Scientist: Our target is Cmr5, a protein associated with the CRISPR type III-B/RAMP module, from Eubacteriales.

Its sequence is: MTKNVVNERAKFAFEKVSKLHGEALQKYRSHVRSLPAMILSNGFGLAMAFIYSKSDYRIFYKHINEWFKEQKTPGFDGNDLMGIIAESEIDTYRFLEAETLALLEWLKRFAEGADSQ

The starting nanobody, numbered sequentially along its chain, is: QVQLQESGGGLVQPGGSLRLSCAASGSIFGLVVMGWYRQTPGNQRELVATITREGITDYADSLKGRFTISRENAENTVYLQMNSLKPEDTAIYYCKYVLPRSGGRLRSYWGQGTQVTVSS

Predicted starting complex, target first:
């Protein structure tokens, strides 16, 4: 049984990317490449608002929220990422940002490594 | 190498049931996502359901609880129980297994497909 959160991120990312195929996978792969830079350039809150607002990016918002819910991150029981960001203190905000970037690296890695079928 | 063999398709009347099976040959250790997809002429394959080795299931929103995915741990077999079948369920059904490979690669294995036809 693995308790390492790095292994849990990798397993989660594998499971999410494994459900994608064809055109959906190709779009996912194309768009996931820009998300880390978007967070670092525009700030975490604005990046999350953007991906929520755009249909081609909304799947990433969904996956990020699911990750925090599965990890039982405080506040996600009755709220979602945007609600928590709006209420967060700086330490919570930076935690969510760091975890999101770490998750996105695994999502990107598996999306880039997935076969084109 | 993993090879997949689907079975259980056929002709059924509306309201009927079918159980699809997909057996994998070869060694499967560690992480795997197994699932069923379906395809009608002129359309892309659409997700029906997935299941992990641990038994975590996920379903397409449109199926309204009529289909159930399950697996047999000892035989690397995944099943799709389809109840209350409707003519719009007519499609070729494919099973898919996804396994991780070195370097962050994912390998998808698809079966040949099994035809399900729902008509009176």

Where does it sit?

Colleague: On a mostly helical surface spanning target residues Lys11 to Glu23 and Trp106 to Gln117. All structures and binding effects here are computed, and would need confirming by experiment.

Scientist: In the binder's CDR3, Gly103 makes no steady target contact. What does glycine 103 to valine do?

Colleague: It is predicted to be neutral, so the starting design remains our reference, the best so far. Valine packs against target Trp106, but binder Leu106 loses a backbone hydrogen bond to target Asp115, perhaps cancelling the gain.

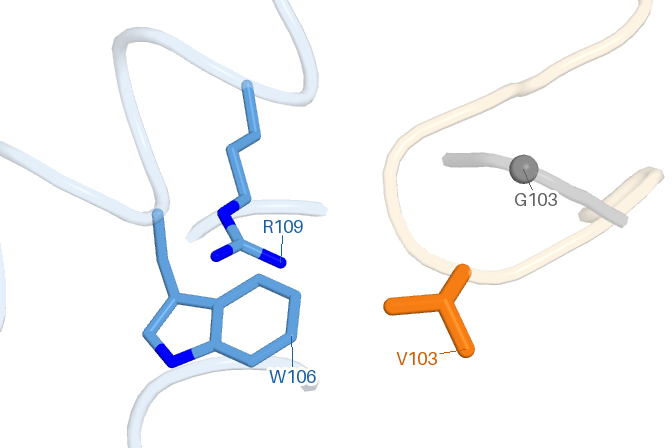
Glycine 103 to valine, with the old residue gray, the new one orange, and target Trp106 and Arg109 blue. Each close-up shows one of several predicted models, with close polar atoms joined by dashes; the description keeps to bonds found in a majority of the models.

Scientist: Its neighbour Gly104 grazes target Arg109, Phe110 and Gly113. What about glycine 104 to aspartate?

Colleague: Predicted affinity is lower. No reliable pose emerges, but a charge may be costly to bury beside Phe110.

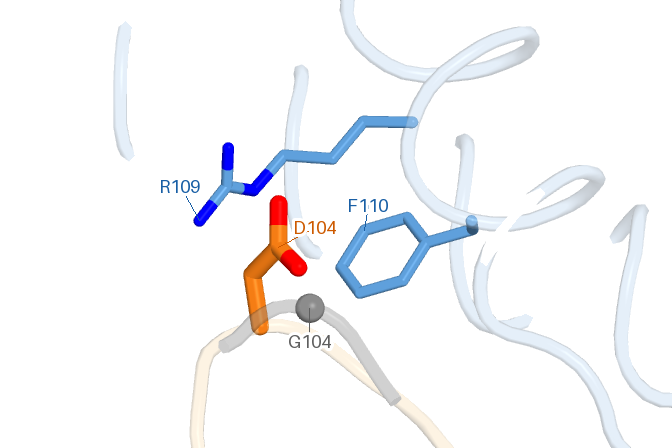
Glycine 104 to aspartate, with target Arg109 and Phe110.

Scientist: And the opposite charge, glycine 104 to arginine?

Colleague: That is also predicted to weaken binding, with an uncertain pose. Neither charge seems to suit this patch.

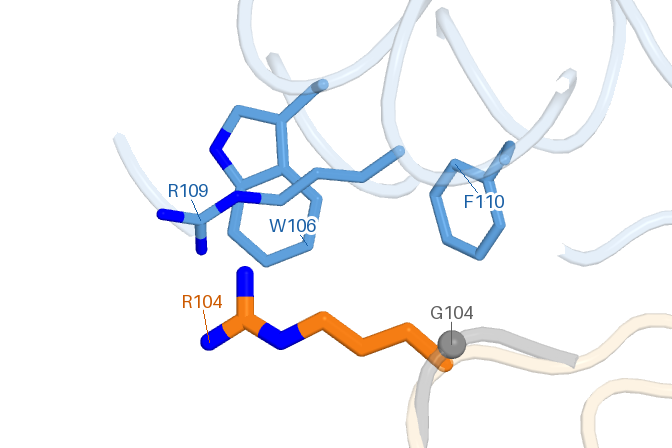
Glycine 104 to arginine, with target Trp106, Arg109 and Phe110.

Scientist: In CDR2, Asp58 lies against target Lys19 and forms a salt bridge with it. How does aspartate 58 to serine fare?

Colleague: It is expected to reduce affinity sharply. The new contacts are unclear, but losing the charge pair is a likely cause.

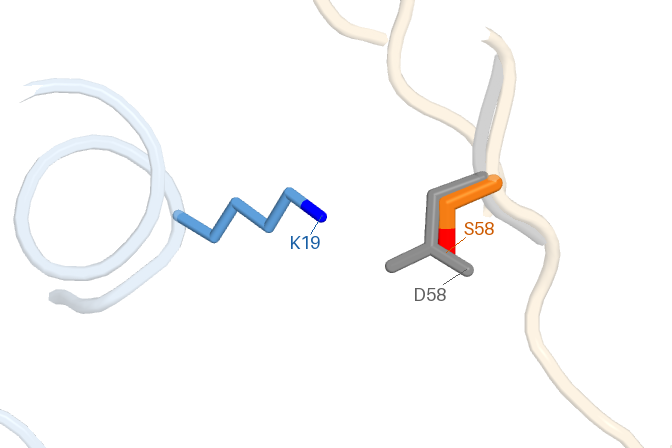
Aspartate 58 to serine, with target Lys19.

Scientist: Ser108 in CDR3 hydrogen-bonds to target Asp115. What happens with serine 108 to lysine?

Colleague: Predicted affinity is far lower, with no dependable pose. Despite its complementary charge, lysine may be too long to replace serine's close hydrogen bond.

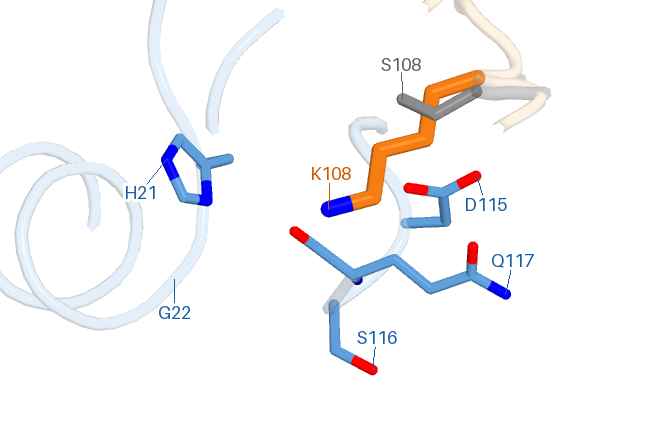
Serine 108 to lysine, with target His21, Asp115 and Gln117.

Scientist: Binder Thr52 rests on target Glu15, while binder Arg105 brushes target Gly113. Suppose we combine threonine 52 to serine with arginine 105 to leucine?

Colleague: The pair is predicted to be deleterious. Losing threonine's methyl could loosen packing, but the pose is uncertain and neither mutation can be blamed alone.

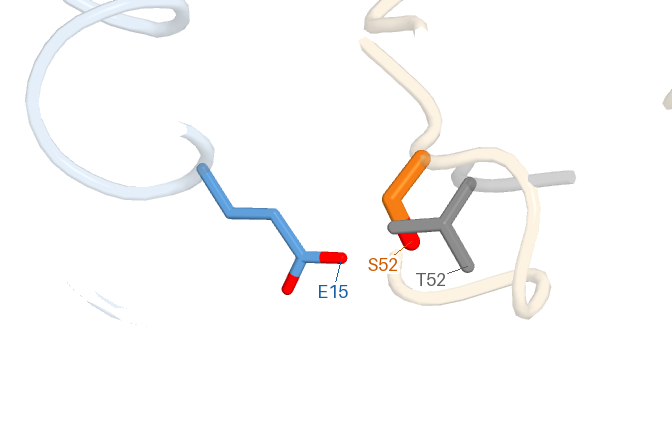
Threonine 52 to serine, with target Glu15.

Scientist: Pro100 in CDR3 packs against target Phe14. What about proline 100 to asparagine, plus arginine 105 to lysine beside target Gly113?

Colleague: This design is predicted to weaken binding greatly and cannot be placed reliably. Polar asparagine may suit the aromatic ring poorly, though its effect is not isolated.

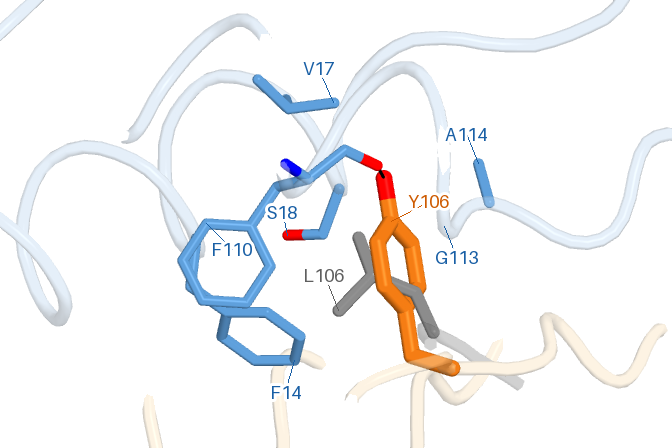
Proline 100 to asparagine and arginine 105 to lysine, with target Phe14 and Gly113.

Scientist: Binder Leu106 contacts target Phe14, Val17, Phe110 and Ala114, and its backbone hydrogen-bonds to those of Gly113 and Asp115. What does leucine 106 to tyrosine do?

Colleague: It is expected to reduce affinity. The geometry is unresolved, but the larger ring may crowd this hollow.

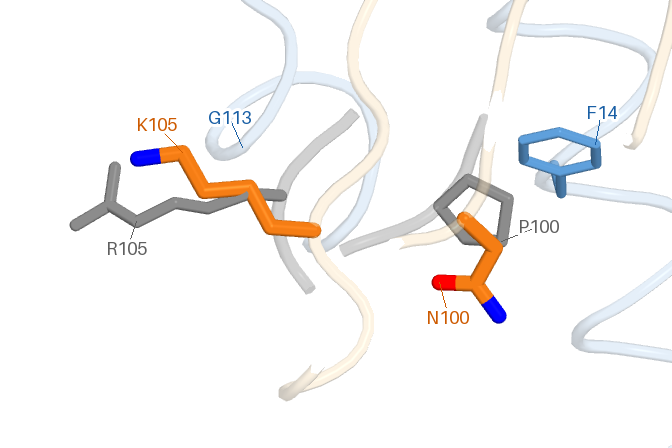
Leucine 106 to tyrosine, with target Phe14, Val17, Phe110 and Ala114.

Scientist: Back where CDR2 meets target Glu15, how about threonine 52 to arginine?

Colleague: Predicted affinity is much lower, and no convincing pose emerges. Arginine's bulk may outweigh any attraction to Glu15, and target Lys11 could repel it.

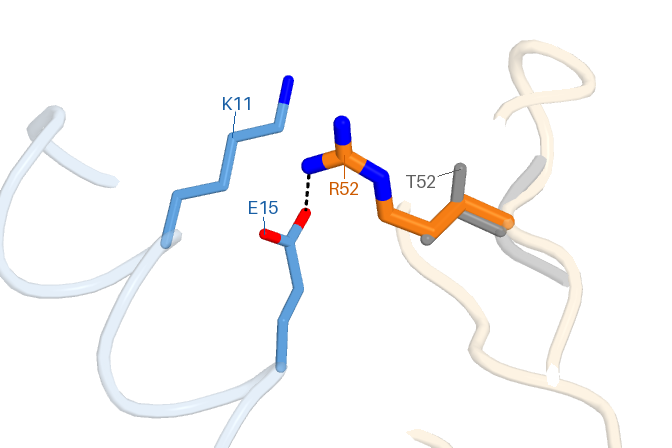
Threonine 52 to arginine, with target Lys11 and Glu15.

Scientist: What about glycine 104 to phenylalanine, where the binder skims target Arg109, Phe110 and Gly113?

Colleague: It is predicted to strengthen binding, and this design becomes the reference. The ring packs against target Trp106, Arg109 and Phe110. An uncharged aromatic group probably complements this surface better than aspartate or arginine can.

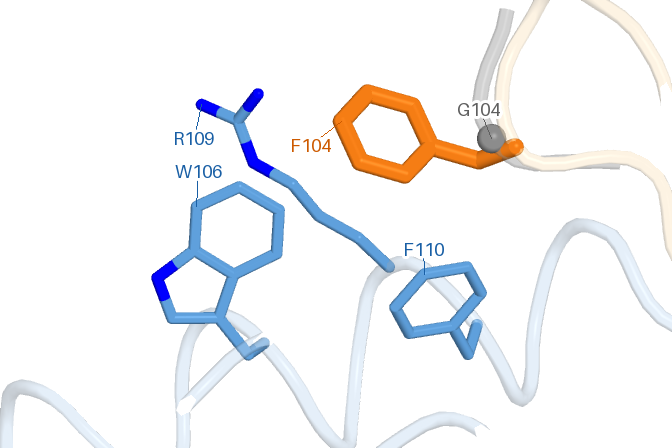
Glycine 104 to phenylalanine, with target Trp106, Arg109 and Phe110.

Scientist: Keeping Phe104, what does leucine 106 to proline do in the hollow lined by target Phe14, Val17, Phe110 and Ala114?

Colleague: Predicted affinity is about unchanged, so the reference keeps leucine. Proline loses the Val17 contact and, lacking an amide hydrogen, the backbone bond to target Gly113. Its other contacts persist, and binder Arg105 now packs against Gly113, which may compensate.

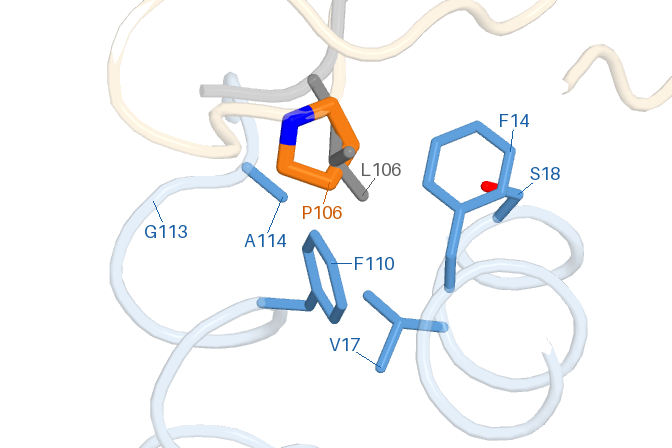
Leucine 106 to proline, with target Phe14, Val17, Phe110 and Gly113.

Scientist: And aspartate 58 to tyrosine, at the salt bridge with target Lys19?

Colleague: That is predicted to be strongly deleterious. The pose is uncertain, but small and large uncharged replacements both fare badly, suggesting that the negative charge matters.

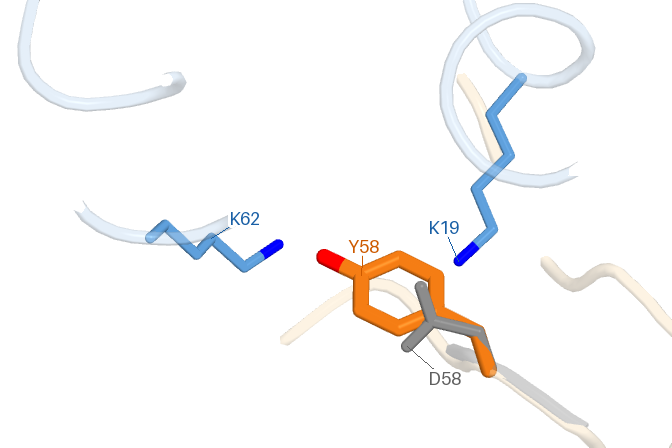
Aspartate 58 to tyrosine, with target Lys19 and Lys62.

Scientist: Binder Pro100 still rests on target Phe14. What follows from proline 100 to valine?

Colleague: Predicted affinity is higher, so Val100 joins Phe104 in the reference. Valine itself only grazes target Phe110. Binder Val32 replaces Leu31 and Val33 against Phe14, Leu31 also leaves target Lys11, and binder Arg107 gains a salt bridge to target Asp115. The benefit may come from the loops resettling once proline's constraint is gone.

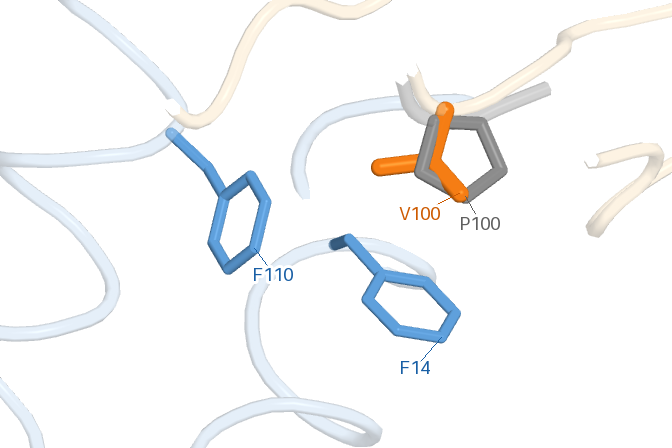
Proline 100 to valine, with target Phe14 and Phe110.

Scientist: Binder Ser108 now hydrogen-bonds to target Asp115 through both backbone and side chain. What about serine 108 to alanine?

Colleague: It is expected to reduce affinity greatly. There is no trustworthy pose, but removing just the hydroxyl points to the importance of its hydrogen bond.

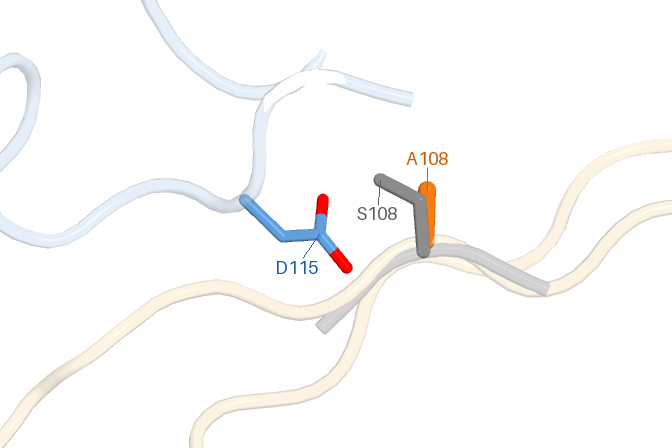
Serine 108 to alanine, with target Asp115.

Scientist: And serine 108 to tyrosine, at that same contact?

Colleague: Predicted affinity is lower. Tyrosine loses the Asp115 bonds and only brushes target Val17, Leu20, Leu25 and Ala114. Binder Leu106 also loses its Val17 contact and Asp115 bond. Added packing elsewhere, on target Phe14 and Lys19, apparently cannot make up for a well-placed small hydroxyl.

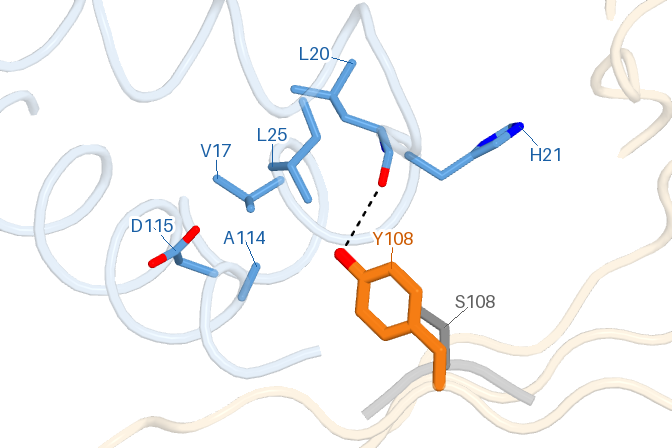
Serine 108 to tyrosine, with target Val17, Leu20, Leu25, Ala114 and Asp115.

Scientist: In CDR3, Leu99 has no steady target contact and Val100 just reaches target Phe110. What about leucine 99 to isoleucine with valine 100 to leucine?

Colleague: Together they are expected to enhance affinity, and both enter the reference. Ile99 lightly touches target Phe14, while Leu100 packs against both Phe14 and Phe110. Binder Leu31 and Val33 regain their original contacts, as Val32 leaves Phe14 and Arg107 loses its salt bridge. Leucine's longer reach plausibly helps, though neither mutation can take sole credit.

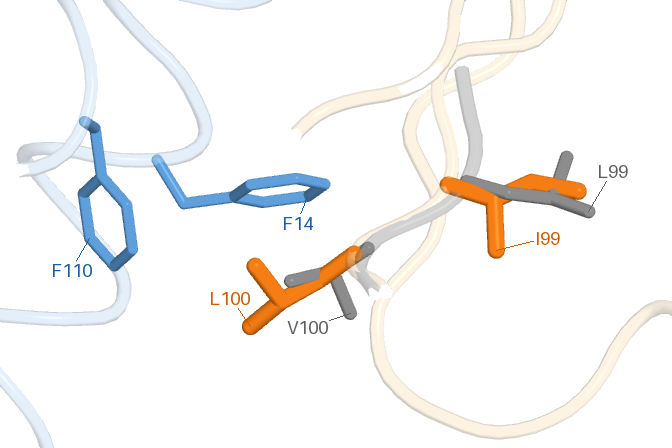
Leucine 99 to isoleucine and valine 100 to leucine, with target Phe14 and Phe110.

Scientist: Glu54 in CDR2 forms a salt bridge with target Lys11, and binder Leu106 still fills its hydrophobic hollow. How does glutamate 54 to aspartate with leucine 106 to threonine fare?

Colleague: The pair is predicted to be neutral, so the reference stands. Asp54 keeps the salt bridge, while Thr106 retains only the packing on target Phe14 and the backbone bond to Gly113. New contacts may offset that loss: binder Arg45 meets target His21, and binder Arg107 pairs with target Asp115.

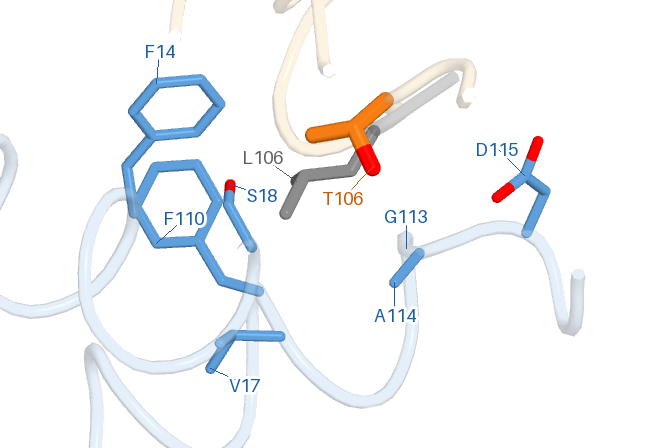
Leucine 106 to threonine, with target Phe14, Phe110, Gly113 and Asp115.

Scientist: Which design is best overall?

Colleague: The one carrying leucine 99 to isoleucine, proline 100 to leucine and glycine 104 to phenylalanine. Its predicted affinity is far higher than the starting design's, with moderate confidence in the modelled interface.

Its sequence is: QVQLQESGGGLVQPGGSLRLSCAASGSIFGLVVMGWYRQTPGNQRELVATITREGITDYADSLKGRFTISRENAENTVYLQMNSLKPEDTAIYYCKYVILRSGFRLRSYWGQGTQVTVSS

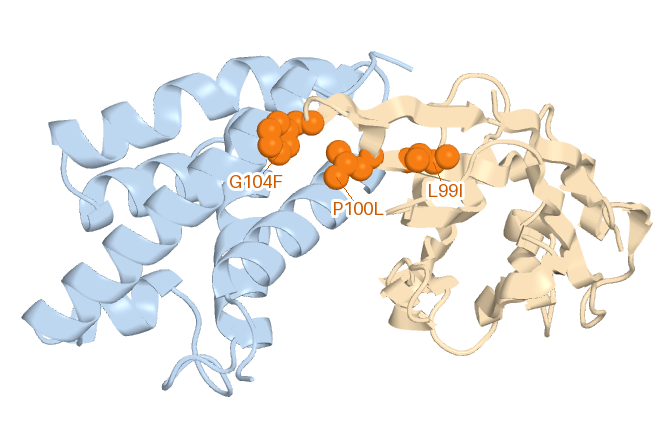
The final complex, with the target pale blue, the binder pale orange and the mutated side chains as orange spheres.

Scientist: So what does this target want from a binder?

Colleague: The predictions favor hydrophobic CDR3 side chains on its aromatic patch: Phe104 against target Trp106, Arg109 and Phe110, and Leu100, alongside Ile99, against target Phe14 and Phe110. They also favor two polar anchors, acidic Asp58 for target Lys19 and the small hydroxyl of Ser108 for target Asp115. Binder position 106 suits leucine but tolerates proline, or threonine when paired with Asp54. The predictions argue against replacing either anchor, putting a charge at 104, or introducing arginine at 52 or tyrosine at 106.